# Tuning a minibinder against a biotin carboxyl carrier protein

The target is the biotin carboxyl carrier protein of acetyl-CoA carboxylase from an unclassified Elusimicrobiota bacterium, possibly just one domain of it.

Target sequence: MTNSKEQKKVDKISELYNLMIDENLEELELKDSTHHVKLRRKSAKTKPEVTPVVTKETITGTRIKSPLNGTFYRALSPQSEPFVKKGDTVEQGAVLCIIEAMKVMNEIRTEKRCRITRIFVENGKVVNVGEDMFLIELL

Starting minibinder: SRRRYEREIRQLEIQAFRYYVEGMELKRQAEALGGAPPELQRQMRENDQAHRRTYREYEELKREAANQ

All structures here are computed, and each effect comes from comparing modelled interfaces rather than from a measurement.

## Trial 1: F17Y

With F17Y, predicted affinity is far lower than for the starting design. The binder's Phe17, on the first helix, nestles among the target's Tyr73, Leu76, Ile98, Glu100 and Met105. With tyrosine there, the binder has no reliable modelled position on the target.

Tyrosine differs only by a hydroxyl, but that group needs room and a hydrogen-bond partner. This largely nonpolar patch may not provide them. The starting design stays.

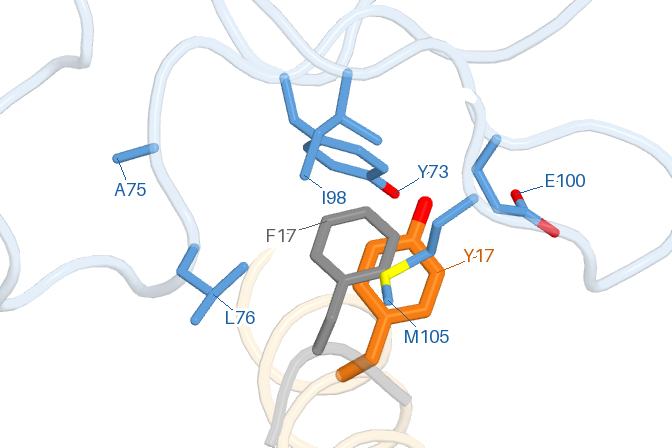
F17Y beside the target's Tyr73, Leu76, Ile98, Glu100 and Met105, with the old side chain in gray, the new one in orange and target residues in blue. The close-ups each come from a single predicted structure, whose polar contacts are dashed; the discussion ignores those that don't recur across predictions.

## Trial 2: R10W + F17Y

R10W + F17Y is expected to be a much weaker binder than the starting design. The binder's Arg10, on the first helix, forms a salt bridge with the target's Glu107, which uncharged tryptophan cannot do. The variant cannot be placed with confidence.

F17Y was already very costly alone, so this pair says little about tryptophan, except that it brings no rescue. Both substitutions are dropped.

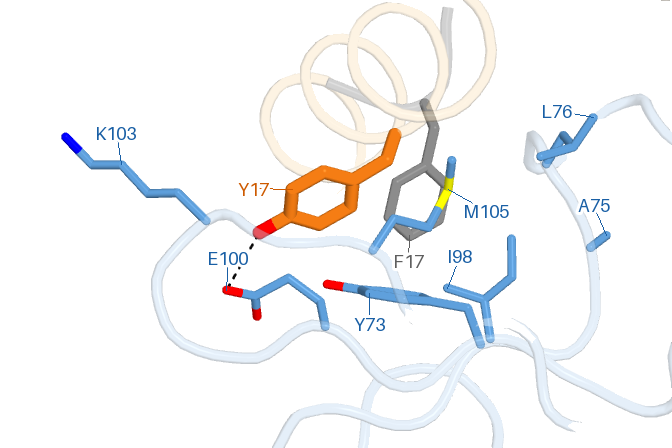
The F17Y substitution of this pair, with the target's Tyr73, Leu76, Ile98, Glu100, Lys103 and Met105.

## Trial 3: Y20I

Y20I is expected to reduce affinity sharply. Tyr20 lies one turn beyond Phe17 on the binder's first helix, where it rests against the target's Tyr73, Leu76, Ser77 and Pro78 and hydrogen-bonds to Asn123. No trustworthy complex emerges with isoleucine.

A short, branched side chain offers neither a flat ring nor a polar tip, and either loss could matter. Tyr20 is retained.

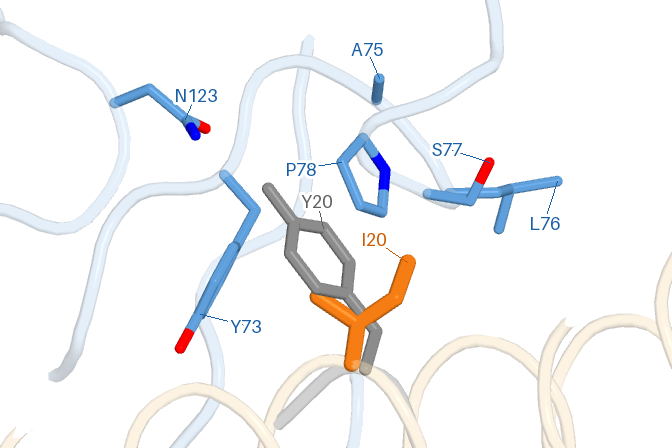
Y20I laid onto the earlier design's pose, near the target's Tyr73, Leu76, Ser77, Pro78 and Asn123.

## Trial 4: Y20R + Y55T

Predicted binding is greatly reduced by Y20R + Y55T. In the starting design, the binder's Tyr55 reaches from the second helix to the target's Ser77, which Tyr20 also touches. With both rings gone, the binding arrangement becomes uncertain.

Arginine can donate hydrogen bonds but is flexible and charged, while threonine has much less reach than tyrosine. The damage cannot be divided between them, and neither is kept.

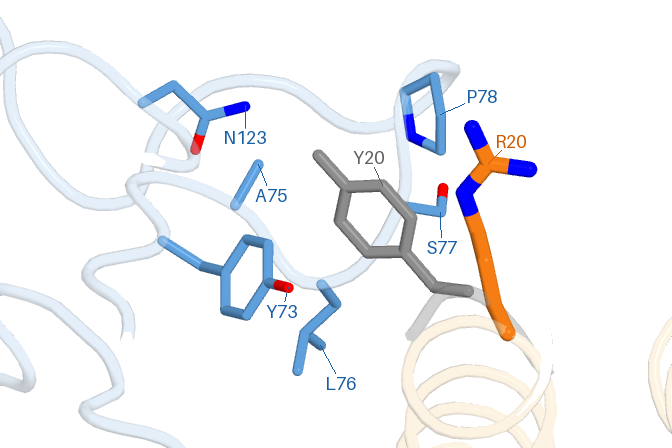
Y20R from this pair, shown with the target's Tyr73, Leu76, Ser77, Pro78 and Asn123.

## Trial 5: H51N

H51N gives a design that is expected to be a much stronger binder. On the second helix, the binder's His51 simply leans on the target's Ser77, whereas Asn51 makes a hydrogen bond to it. The binder's Met24 also gains contact with the target's Tyr73.

Asparagine's compact amide can both donate and accept hydrogen bonds, which suits a serine in a loop. The new contact on the other helix suggests that the whole binder settles a little differently. This becomes the best design so far.

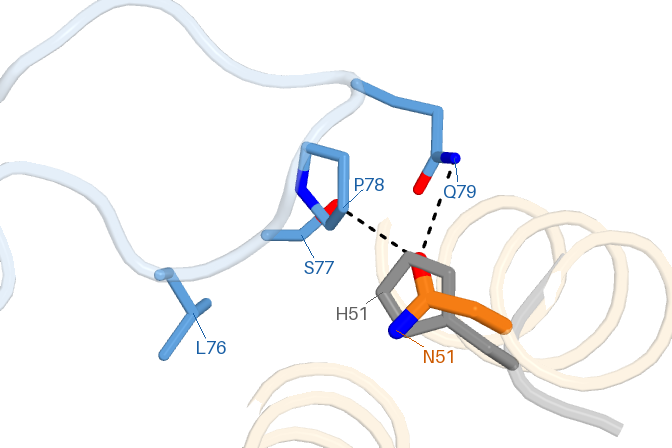
H51N next to the target's Leu76, Ser77, Pro78 and Gln79.

## Trial 6: Y55L

Adding Y55L leaves predicted affinity far below that of the H51N design. In that design, the binder's Tyr55 spreads across the target's Ser77, Gln79 and Ser80. Leucine only grazes Gln79.

The losses extend further: the binder's Glu13 and Tyr58 both lose contact with the target's Leu76, and a salt bridge from the binder's Glu25 to the target's Lys103 disappears. A broad ring at position 55 may help hold the binder at the angle those contacts need. Leucine is not adopted.

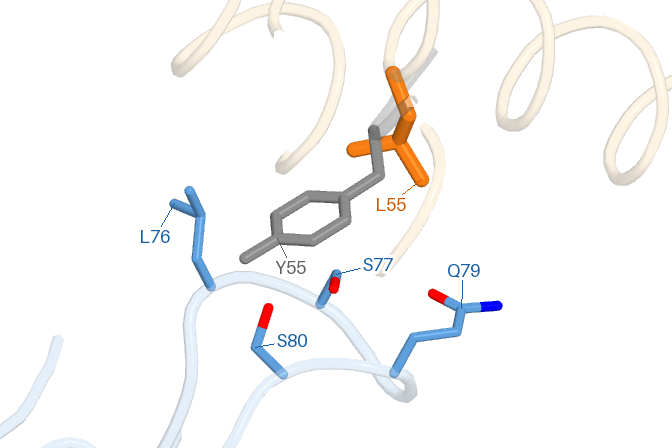
Y55L facing the target's Leu76, Ser77, Gln79 and Ser80.

## Trial 7: Y20F

Y20F is expected to be a far weaker binder than the best design so far. Phenylalanine preserves the ring that lies against the target's Tyr73 and the Leu76 to Pro78 stretch, but lacks the hydroxyl for a hydrogen bond to Asn123. The modelled binder no longer docks convincingly.

Since only the hydroxyl is removed, this is good evidence that an aromatic ring is not enough here. The H51N design stands.

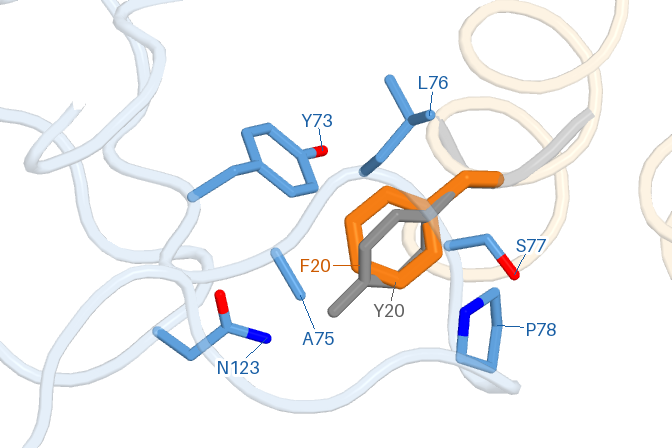
Y20F superimposed on the earlier design's pose, with the target's Tyr73, Leu76, Ser77, Pro78 and Asn123.

## Trial 8: Y20H + E25D

Together, Y20H + E25D are expected to reduce affinity substantially. The binder's His20 touches the same four target residues as tyrosine, but hydrogen-bonds to the backbone of Leu76 instead of to Asn123. Further along the first helix, Asp25 has no lasting target contact, where Glu25 paired with the target's Lys103.

Both new side chains are shorter and may simply fall short of the old partners. Either could account for the decline, and the pair is discarded.

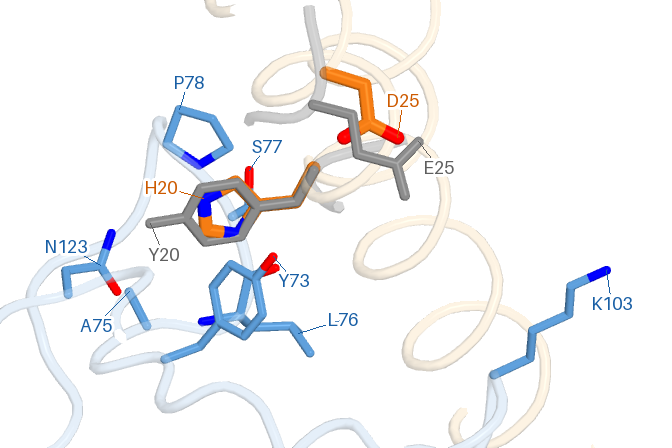
Y20H + E25D with the target's Tyr73, Leu76, Ser77, Pro78, Lys103 and Asn123.

## Trial 9: V21T

Predicted binding is essentially unchanged by V21T. The binder's Val21, on the first helix, touches the target's Tyr73 and Glu100, while threonine keeps only the Tyr73 contact.

The two side chains have nearly the same shape, with a hydroxyl replacing a methyl. This position seems to tolerate some polarity, and its contact with Glu100 appears to count for little. With nothing gained, valine stays.

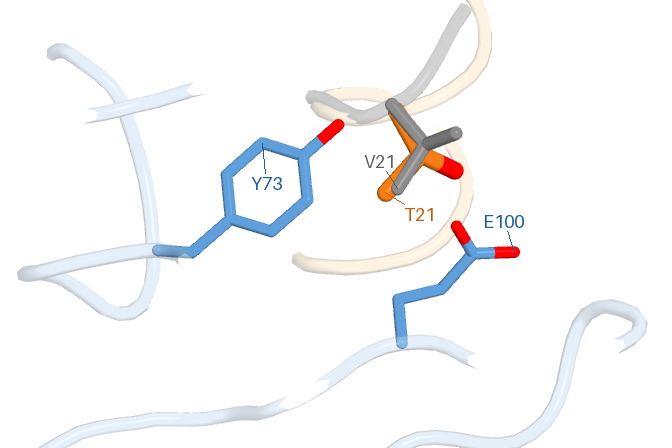
V21T alongside the target's Tyr73 and Glu100.

## Trial 10: Y20M

With Y20M, predicted affinity is much lower than for the best design so far. Tyrosine's ring contacts and its bond to the target's Asn123 give way to a complex too uncertain to interpret.

Methionine can adapt to many nonpolar surfaces, but supplies neither a rigid face nor a hydroxyl. As with isoleucine and phenylalanine, hydrophobic character seems insufficient, so the binder keeps Tyr20.

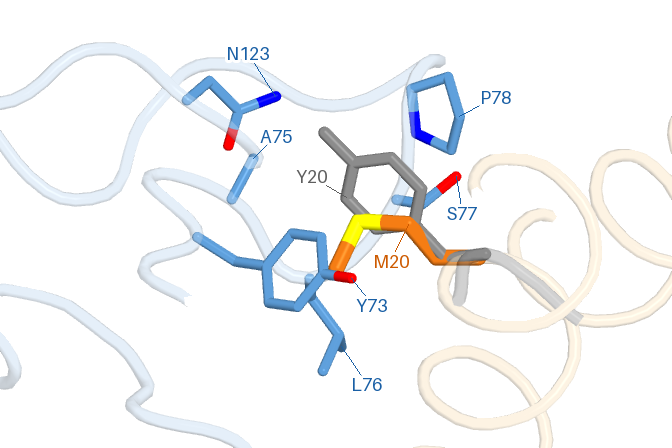
Y20M among the target's Tyr73, Leu76, Ser77, Pro78 and Asn123.

## Trial 11: R10Y

R10Y is expected to weaken binding considerably. It removes the positive charge that pairs the binder's Arg10 with the target's Glu107, and the variant finds no dependable placement.

This time position 10 changes alone, so the effect belongs to it. The binder's Glu13 also sits near Glu107, and arginine may both form a salt bridge and soften the repulsion between the two acids. Arg10 remains.

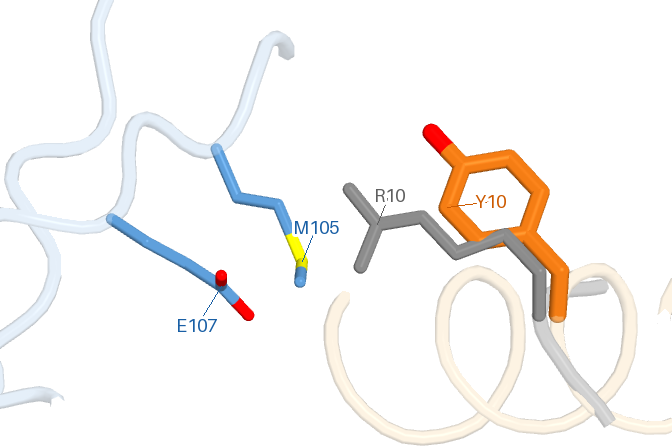
R10Y near the target's Met105 and Glu107.

## Trial 12: R18Q

Predicted binding is improved by R18Q. Neither arginine nor glutamine at this position on the binder's first helix makes a sustained contact with the target, so the contacts do not explain the gain.

Removing a positive charge could act indirectly, through the binder's own helices or its overall electrostatics, but that is conjecture. The best design so far now carries H51N + R18Q.

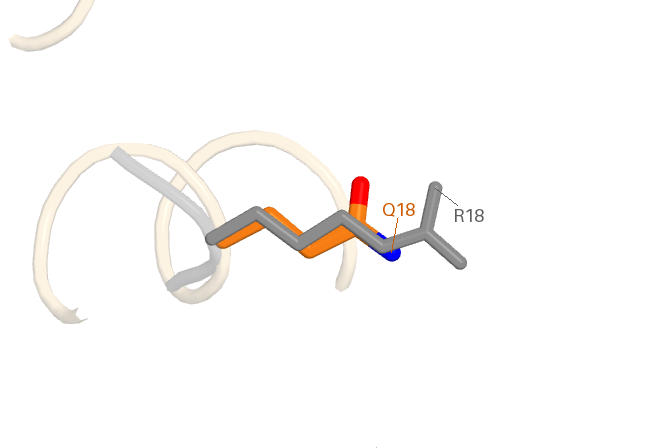
R18Q, with no target residue close enough to be drawn.

## Trial 13: Y55F

Y55F leaves predicted affinity about where it was. The binder's Phe55 covers the target's Ser77, Gln79 and Ser80, just as tyrosine does.

Set beside the large predicted loss with leucine, this suggests that position 55 needs the ring but can spare the hydroxyl. The same swap was very costly at position 20, where tyrosine has a hydrogen-bond partner. Y55F is not carried forward from this trial.

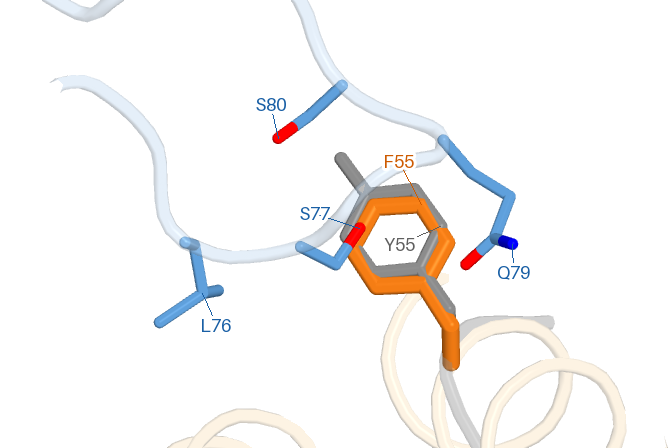
Y55F against the target's Leu76, Ser77, Gln79 and Ser80.

## Trial 14: A16L + Y55F

The pair A16L + Y55F is expected to enhance affinity. The binder's Ala16, on the first helix, hardly reaches the target's Leu76, whereas Leu16 presses against both Leu76 and Ser77. The binder's Phe55 now contacts only Gln79, and its Asn51 gains contact with the target's Pro78.

Y55F alone made no real difference on the same design, so leucine is the likely source of the gain, although it is not tested without Phe55. Its larger nonpolar side chain plausibly fills space that alanine left open beside Leu76. Both substitutions join the best design so far.

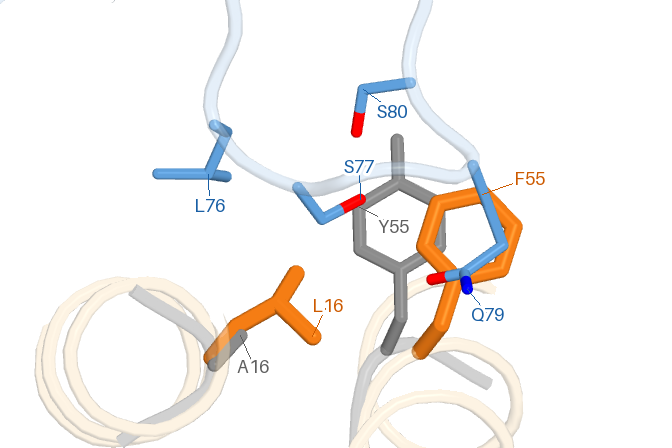
A16L + Y55F around the target's Leu76, Ser77, Gln79 and Ser80.

## Trial 15: Y20W

Y20W is expected to make a much weaker binder. Tryptophan keeps tyrosine's four packing partners and also touches the target's Ala75 and Asn123, but the hydrogen bond to Asn123 is gone. Elsewhere, the binder's Leu16 comes away from the target's Leu76 and its Asn51 from Pro78, while its Glu13 no longer sits near the target's Glu107.

The bulkier ring may nudge the binder out of position, so touching more residues need not mean a better fit. Tyrosine stays.

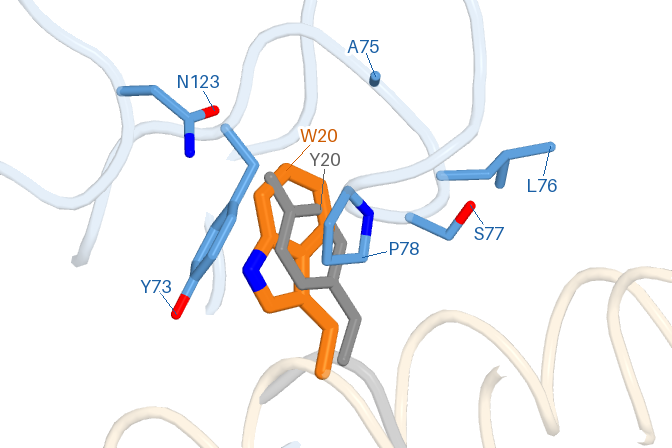
Y20W with the target's Tyr73, Ala75, Leu76, Ser77, Pro78 and Asn123.

## Trial 16: R52K

R52K makes no appreciable difference to predicted binding. On the binder's second helix, arginine and lysine alike only brush the target's Gln79. The charge is preserved and there is little contact to lose, which probably explains the tolerance. Arg52 is left in place.

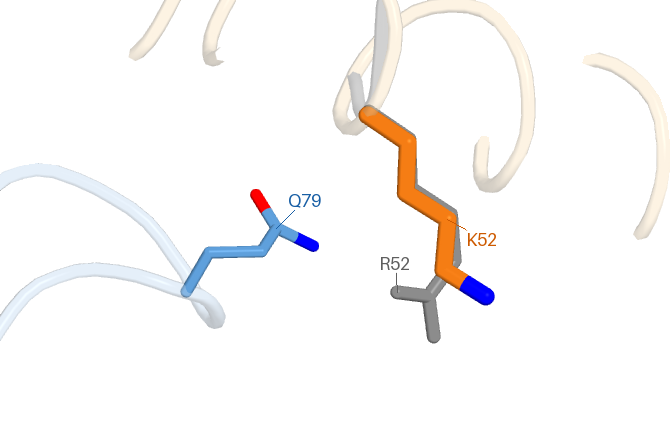
R52K near the target's Gln79, with the old binder laid onto the new pose.

## The final design

The best design overall comes from trial 14 and carries A16L + R18Q + H51N + Y55F. Its modelled interface is confident, and its predicted affinity is far higher than that of the starting design.

Final sequence: SRRRYEREIRQLEIQLFQYYVEGMELKRQAEALGGAPPELQRQMRENDQANRRTFREYEELKREAANQ

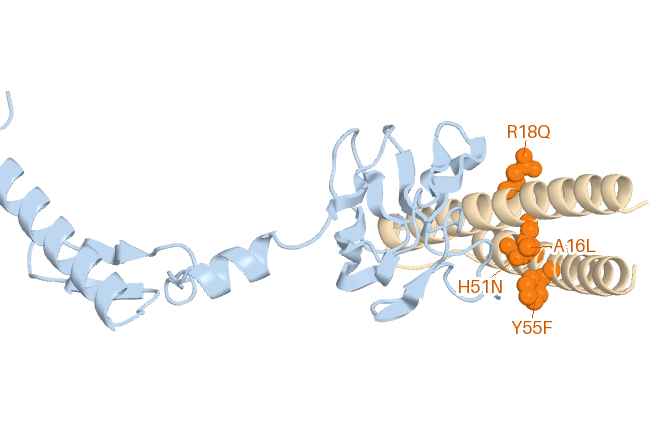
The whole final complex, with the target in pale blue, the binder in pale orange and side chains that differ from the start as orange spheres.

## What this target wants from a binder

The predictions favor three anchors on the binder's first helix: Arg10 to pair with the target's Glu107, Phe17 to fill the patch around Tyr73, Leu76, Ile98 and Met105, and Tyr20 to combine ring packing with a hydrogen bond to Asn123. Every variant that replaces Tyr20 fares far worse.

Around these anchors, they favor close coverage of the target's loop from Leu76 to Ser80. Binder position 16 appears to prefer leucine to alanine, and position 55 an aromatic ring, with or without a hydroxyl. Position 51 prefers compact, polar asparagine to histidine. It bonds to Ser77 when introduced, though in the final design it rests against Pro78. Glutamine at 18 is favored for unclear reasons, while positions 21 and 52 accept the conservative swaps tried.

The predictions argue against trading the charge at 10 for a ring, adding a hydroxyl at 17, removing the hydroxyl or changing the ring size at 20, and shrinking 55 to leucine.